The starting design was a 91-residue helical minibinder set against an antitoxin Xre/MbcA/ParS-like toxin-binding domain-containing protein from Micrococcales. All structures and outcomes described here were computed, and none was tested experimentally.

Target: MPVTTWTEAHAETTRMSMHELVRRLNALLGPTLVSTLAGAKDTKAATRWAKPDSGQIGPRFEQNLRFGYTVQQQIVSAENEHVARSWFLASNPLLDFDTPIQAVREGRHREVVRAANAVITDDWAG

Starting design: MSERERRKRRRFERTLEMLIDALESAIRQGNDDEARALLKILFMMLESASSALAHFADRIEEVIERSPDASPSVRDDFEERMERYRRRRAQ

Folding the sequences together gives this model.
Amino acid sequence: MPVTTWTEAHAETTRMSMHELVRRLNALLGPTLVSTLAGAKDTKAATRWAKPDSGQIGPRFEQNLRFGYTVQQQIVSAENEHVARSWFLASNPLLDFDTPIQAVREGRHREVVRAANAVITDDWAG
Amino acid sequence: MSERERRKRRRFERTLEMLIDALESAIRQGNDDEARALLKILFMMLESASSALAHFADRIEEVIERSPDASPSVRDDFEERMERYRRRRAQ
Repeated sequence: MPVTTWTEAHAETTRMSMHELVRRLNALLGPTLVSTLAGAKDTKAATRWAKPDSGQIGPRFEQNLRFGYTVQQQIVSAENEHVARSWFLASNPLLDFDTPIQAVREGRHREVVRAANAVITDDWAG
Repeated sequence: MSERERRKRRRFERTLEMLIDALESAIRQGNDDEARALLKILFMMLESASSALAHFADRIEEVIERSPDASPSVRDDFEERMERYRRRRAQ
């Protein structure tokens, strides 16, 4: 198990402003992919959201963004940012060959946790 | 094979191609941490895939062999992952 549980990791994200959280996601994945992960149709959404003066982020987008950042934290903590970035981009058989970005967008969060644990434990066979 | 399954396979193969290209670039740039990360993801993908995709492992080997600048750390990581892959495929 990682040092921080999924519940604790998620709770830590609620103490961070959404613009800072999005800024950190953008640093790993770029704003186009972060907008996609959130579920936005506008690929420039995450650029706007990263600014401190942005308006409120819709609750569905916020839910996906907080979840995506939690996943980023867990994989970076257990591995490094290079593993996390490559993992987010890769078609994953545990996600029915969707990428983790697409799976987060679709709200398949439990499946994504399972896939993230697999890369952390280096055990894809289950 | 259904059209859905064909789309998933094409996406999986395109991801393998993209990550192999990124691996070659990381090695050329001397970015060992990135190269080892890409090797991890690539071999996890191949170990979960049909043996019909085994030729991608050969392509990774070719990248390592033609890269005189690959560090010992990257070469050792590749050899360990390739040995594990071959062992699992033989089962």

The binder's helix 1 lay along a target loop, with K8 and R11 forming salt bridges to the target's D96 and D98. Helix 2 crossed the target's helical surface, where binder K40 paired with target E79 and D122. From helix 4, binder R84 also reached D122.

Predicted binding of the target improved after M44L, in helix 2. The methionine had rested against target V119, D122 and W124; leucine exchanged V119 for D123, and binder R88 gained a salt bridge to D123. The shorter, branched side chain may have fitted this loop more snugly. M44L was carried forward.

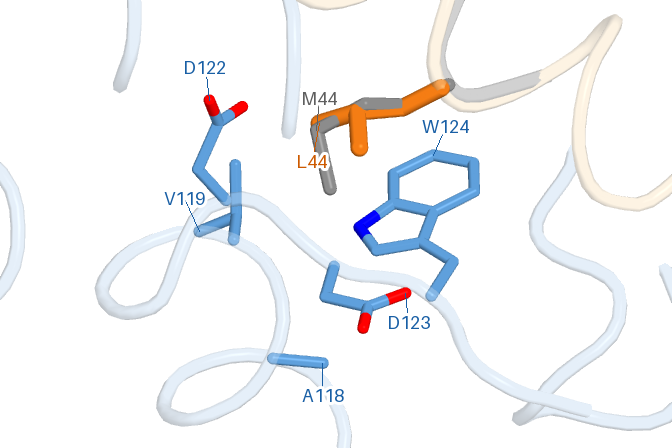
M44L, with the old side chain in gray, the new one in orange, and target residues including V119, D122, D123 and W124 in blue. Only one of the repeated predictions is pictured each time, with dashes for its possible hydrogen bonds; the discussion ignores those that don't recur across predictions.

For the variant combining K8N and K40W, the computed result was a large loss relative to the running best. Binder K8 had paired with target D96, while K40 had bridged target E79 and D122, lain against V83 and V119, and hydrogen-bonded to the V119 backbone. The variant could not be placed reliably. Lost charge pairing was a plausible cause, but neither mutation could be blamed alone.

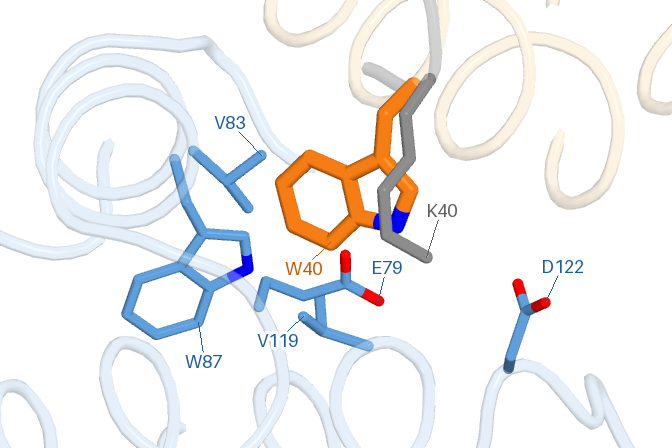
K40W among target E79, V83, W87, V119 and D122.

In the M45N variant, predicted recognition of the target was far poorer than in the running best. This helix 2 methionine had touched target W124, whereas asparagine met P93, and binder K40 lost its salt bridge to target D122. A small polar amide was probably a poor substitute for a nonpolar chain beside the tryptophan ring.

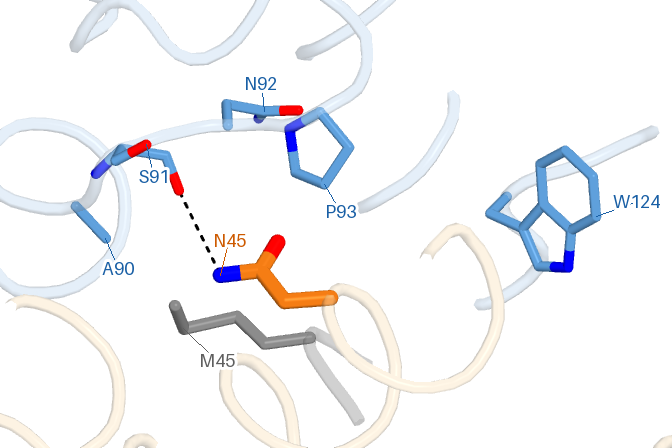
M45N with target A90, S91, N92, P93 and W124.

With K40V, binding was expected to decrease sharply relative to the running best. No dependable arrangement of the complex emerged. Valine is short and uncharged, so it presumably could not replace the lysine's links to target E79, D122 and the V119 backbone.

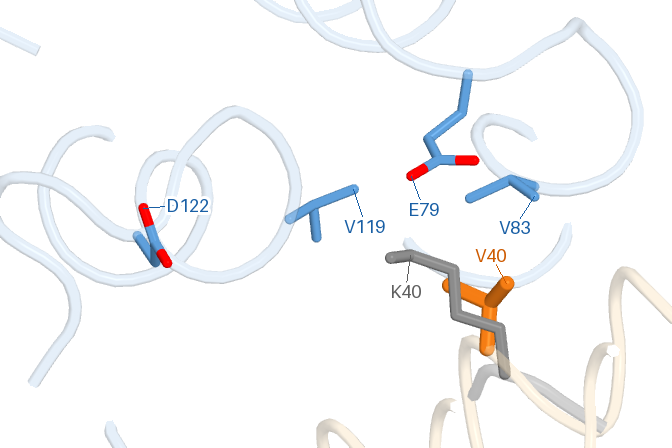
K40V beside target E79, V83, V119 and D122.

The binder with R11K and K40L was predicted to underperform the running best by a wide margin, and its position on the target was uncertain. R11K kept the positive charge that had paired with target D98, whereas K40L removed the one between E79 and D122. Chemistry made K40L the likelier cause, though this variant did not separate them.

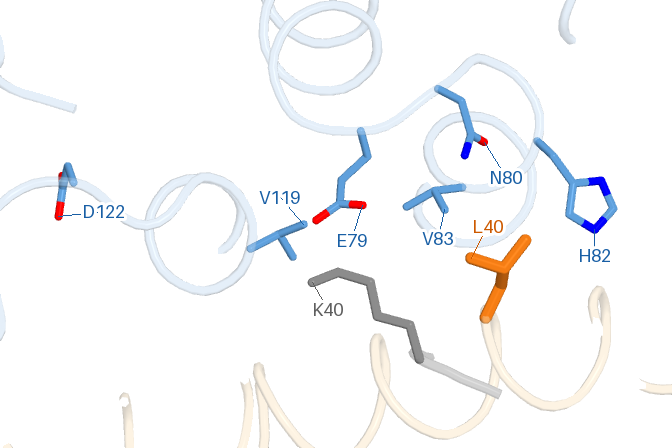
K40L with target residues including E79, V83, V119 and D122.

Against the target, D33M made for an essentially unchanged binder in the prediction. The helix 2 aspartate had only grazed target H82, and methionine settled against both N80 and H82, while binder R11 lost its packing with target S91. The added contact brought no clear net benefit, and the mutation was not kept.

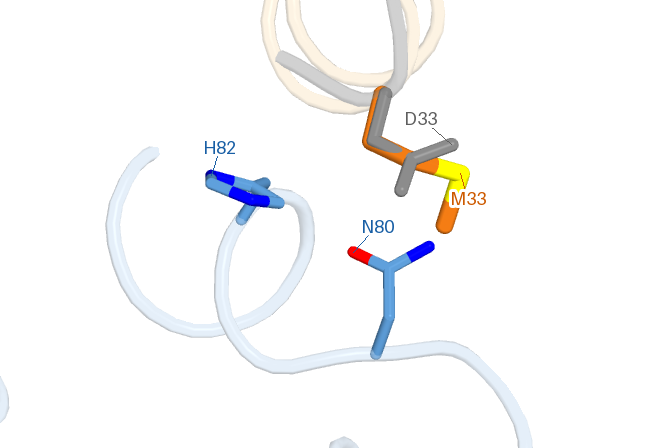
D33M near target N80 and H82.

Modelled binding improved after E34L, at the next position along helix 2. Both glutamate and leucine lay against target H82, so the contacts alone did not explain the gain. Leucine may have covered the histidine ring without the cost of drawing a charged group out of water. E34L joined M44L in the running best.

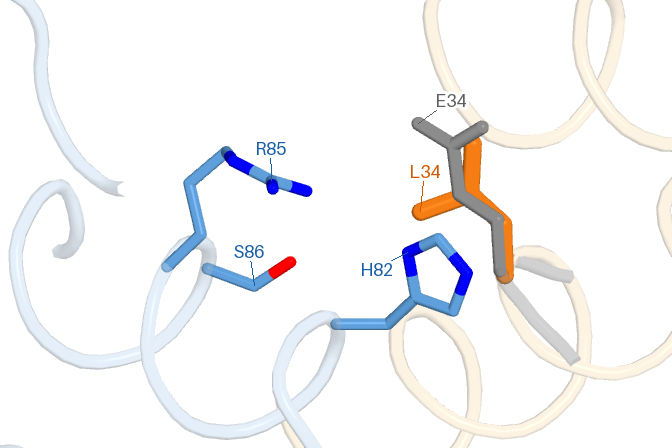
E34L with target H82, R85 and S86.

When binding was computed for K40E together with R88V, the result was a heavy loss relative to the running best. The complex had no trustworthy geometry. Glutamate at binder position 40 would be expected to repel target E79 and D122, and valine in helix 4 could not keep R88's salt bridge to target D123. Either change could have contributed.

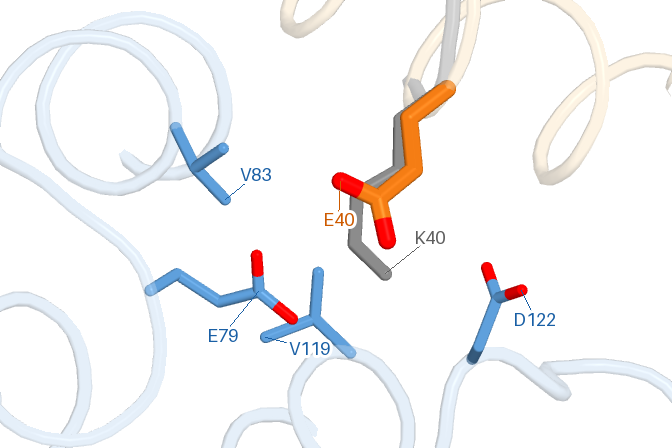
K40E with target E79, V83, V119 and D122.

In the variant carrying R11K and L19F, both in helix 1, predicted recognition of the target improved over the running best. Lysine kept the arginine's contacts with target S91 and D98 but gave up its hydrogen bond to the F97 backbone. Where leucine had scarcely reached target A90, phenylalanine spread across S86, L89 and A90, and binder T15 gained a hydrogen bond to the backbone of target S91. The larger ring plausibly filled unused space, although neither mutation was tested alone. Both were carried forward.

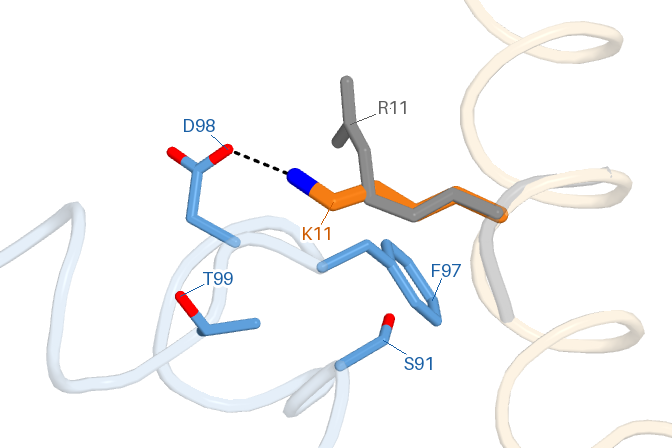
R11K beside target S91, F97, D98 and T99.

Once F12I was introduced, binding was expected to decrease relative to the running best. This helix 1 phenylalanine had covered target S91, P93 and F97, but isoleucine reached only F97, and binder T15 lost its hydrogen bond to S91. The broad ring appeared better suited to spanning this loop.

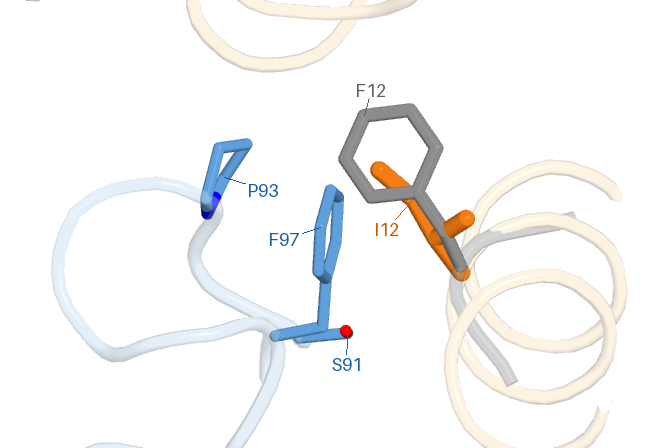
F12I with target S91, P93 and F97.

The binder with K40L alone was predicted to fall far short of the running best. Leucine retained contact with target V83 but none with E79, D122 or V119. Elsewhere, binder K11 lost its salt bridge, T15 its hydrogen bond, and I41 its packing against target S86. The lysine therefore seemed to help seat the wider interface, and its removal could account for the earlier result of R11K with K40L.

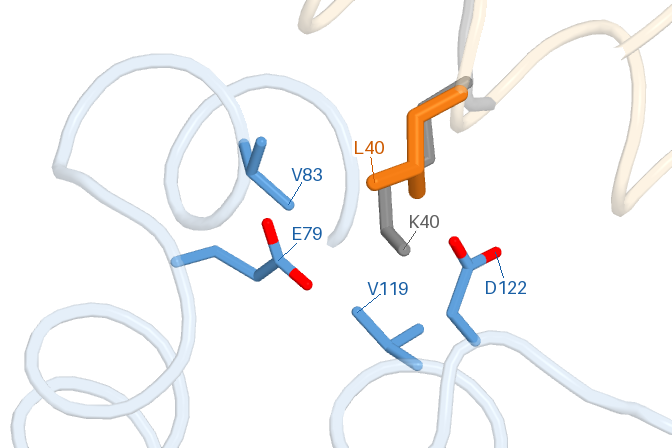
K40L among target E79, V83, V119 and D122.

L38K made for a binder of about the same predicted strength. The helix 2 leucine had just brushed target S86, while lysine lay against it and formed a hydrogen bond. Such a bond may merely replace one with water, and the running best kept its leucine.

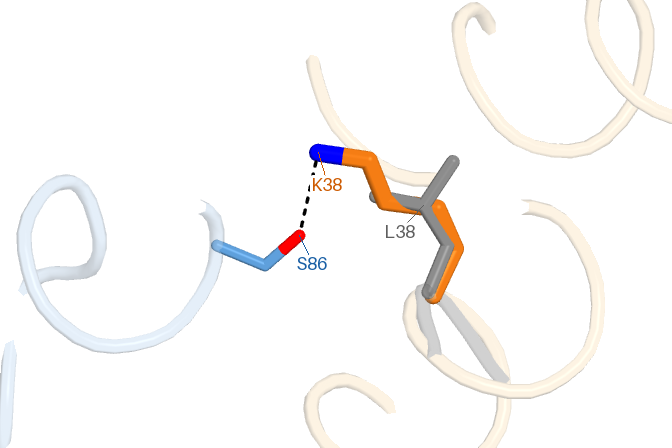
L38K next to target S86.

Computed binding deteriorated greatly after R81V, in helix 4. The arginine had formed a salt bridge with target D122, whereas valine made no consistent contact. Despite new contacts elsewhere, binder K11 lost its salt bridge, T15 its hydrogen bond, and K40 its packing against target V83. The long, positive side chain probably helped hold the binder in register on the acidic loop.

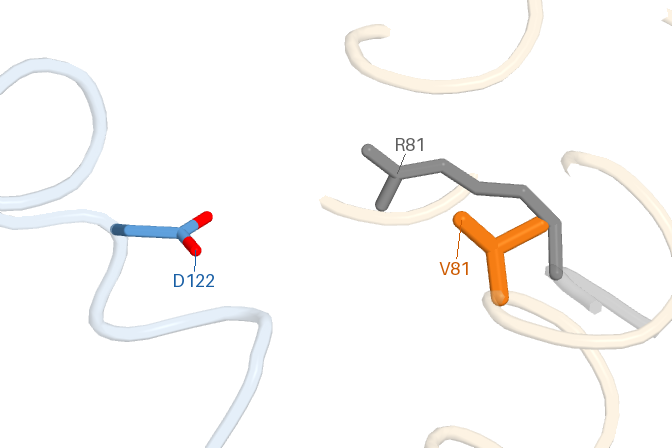
R81V and target D122.

For L38Y, the predicted result was a large loss relative to the running best. Like leucine, tyrosine only skimmed target S86, adding a glancing contact with H82, while binder K11 lost its salt bridge to target D98. The bulky ring may have shifted the binder in a way that flexible lysine did not, but the contacts did not fully explain so large a loss.

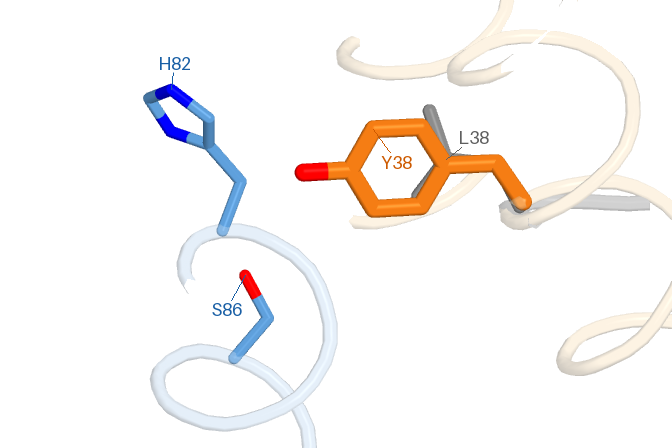
L38Y with target H82 and S86.

In the variant with N31S and S48A, modelled recognition of the target was about equal to that of the running best. The binder's loop residue 31 lost its faint contact with target H82, while alanine in helix 2 sat more closely against target P93 and W124 than serine had. Binder T15 lost its hydrogen bond to target S91. Small gains and losses may have cancelled, and neither mutation was retained.

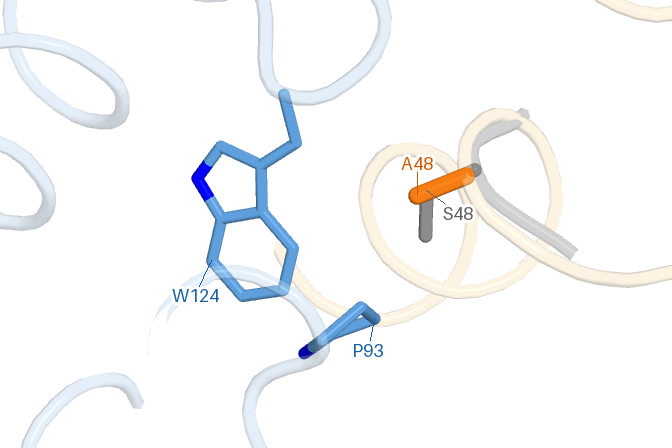
S48A beside target P93 and W124.

With K8A and L44V together, binding was expected to drop steeply relative to the running best, and no reliable placement was found. Alanine could not reproduce the lysine's salt bridge to target D96, and valine may have been too short to follow leucine against target D122, D123 and W124. Their separate effects remained unknown.

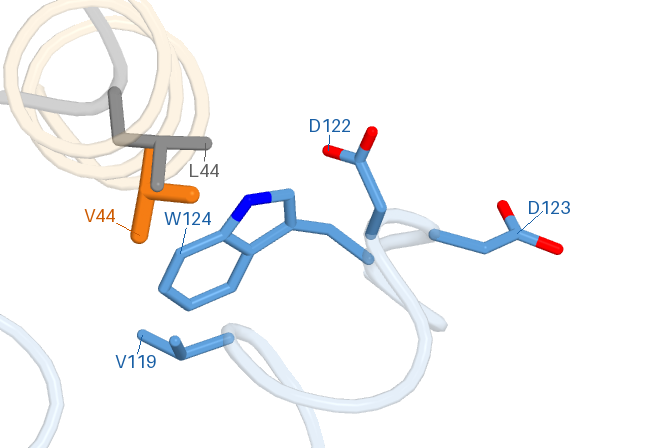
L44V with target V119, D122, D123 and W124.

The binder with K11R and K40Y was predicted to underperform the running best severely, and how it met the target was unresolved. Arginine at binder position 11 had paired with target D98 in earlier designs, so suspicion fell mainly on tyrosine, which offered no positive charge to target E79 and D122.

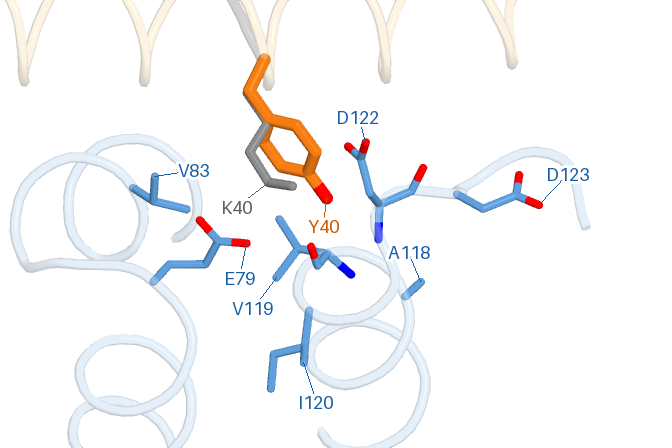
K40Y with target residues including E79, V83, V119 and D122.

The best design overall carried R11K, L19F, E34L and M44L. It was predicted to bind far better than the starting design, with a confidently modelled interface.

Final design: MSERERRKRRKFERTLEMFIDALESAIRQGNDDLARALLKILFLMLESASSALAHFADRIEEVIERSPDASPSVRDDFEERMERYRRRRAQ

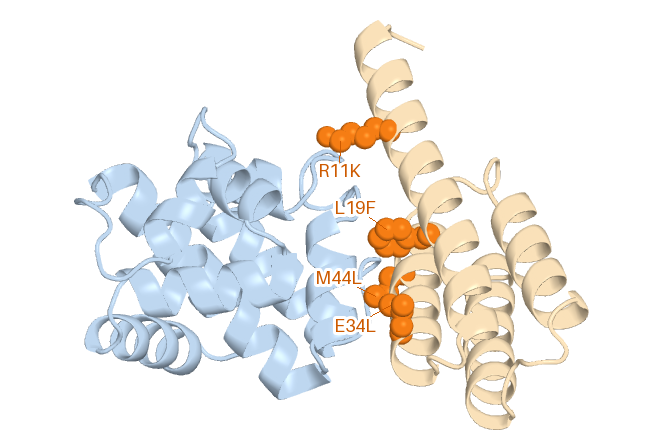
The final complex, with the target in pale blue, the binder in pale orange, and side chains that differ from the start as orange spheres.

The predictions favor a binder that meets this target's acidic residues with long, positive side chains. The clearest cases are binder K40, between target E79 and D122, and binder R81, also at D122. In the final model, binder R84 and R88 extend this pairing at target D122 and D123, while binder R4, K8 and K11 engage target D96 and D98.

Between these charged patches, the predictions favor nonpolar packing: aromatic F12 over target P93 and F97, probably F19 over target L89 and A90, leucine at binder position 34 against target H82, and binder L44 and M45 against target W124. Extra contacts at binder positions 33, 38 and 48 offered no clear gain. The changes to avoid are a neutral or acidic residue at binder position 40, a short uncharged one at 81, a small polar one at 45, loss of the ring at 12, and a bulky ring at 38.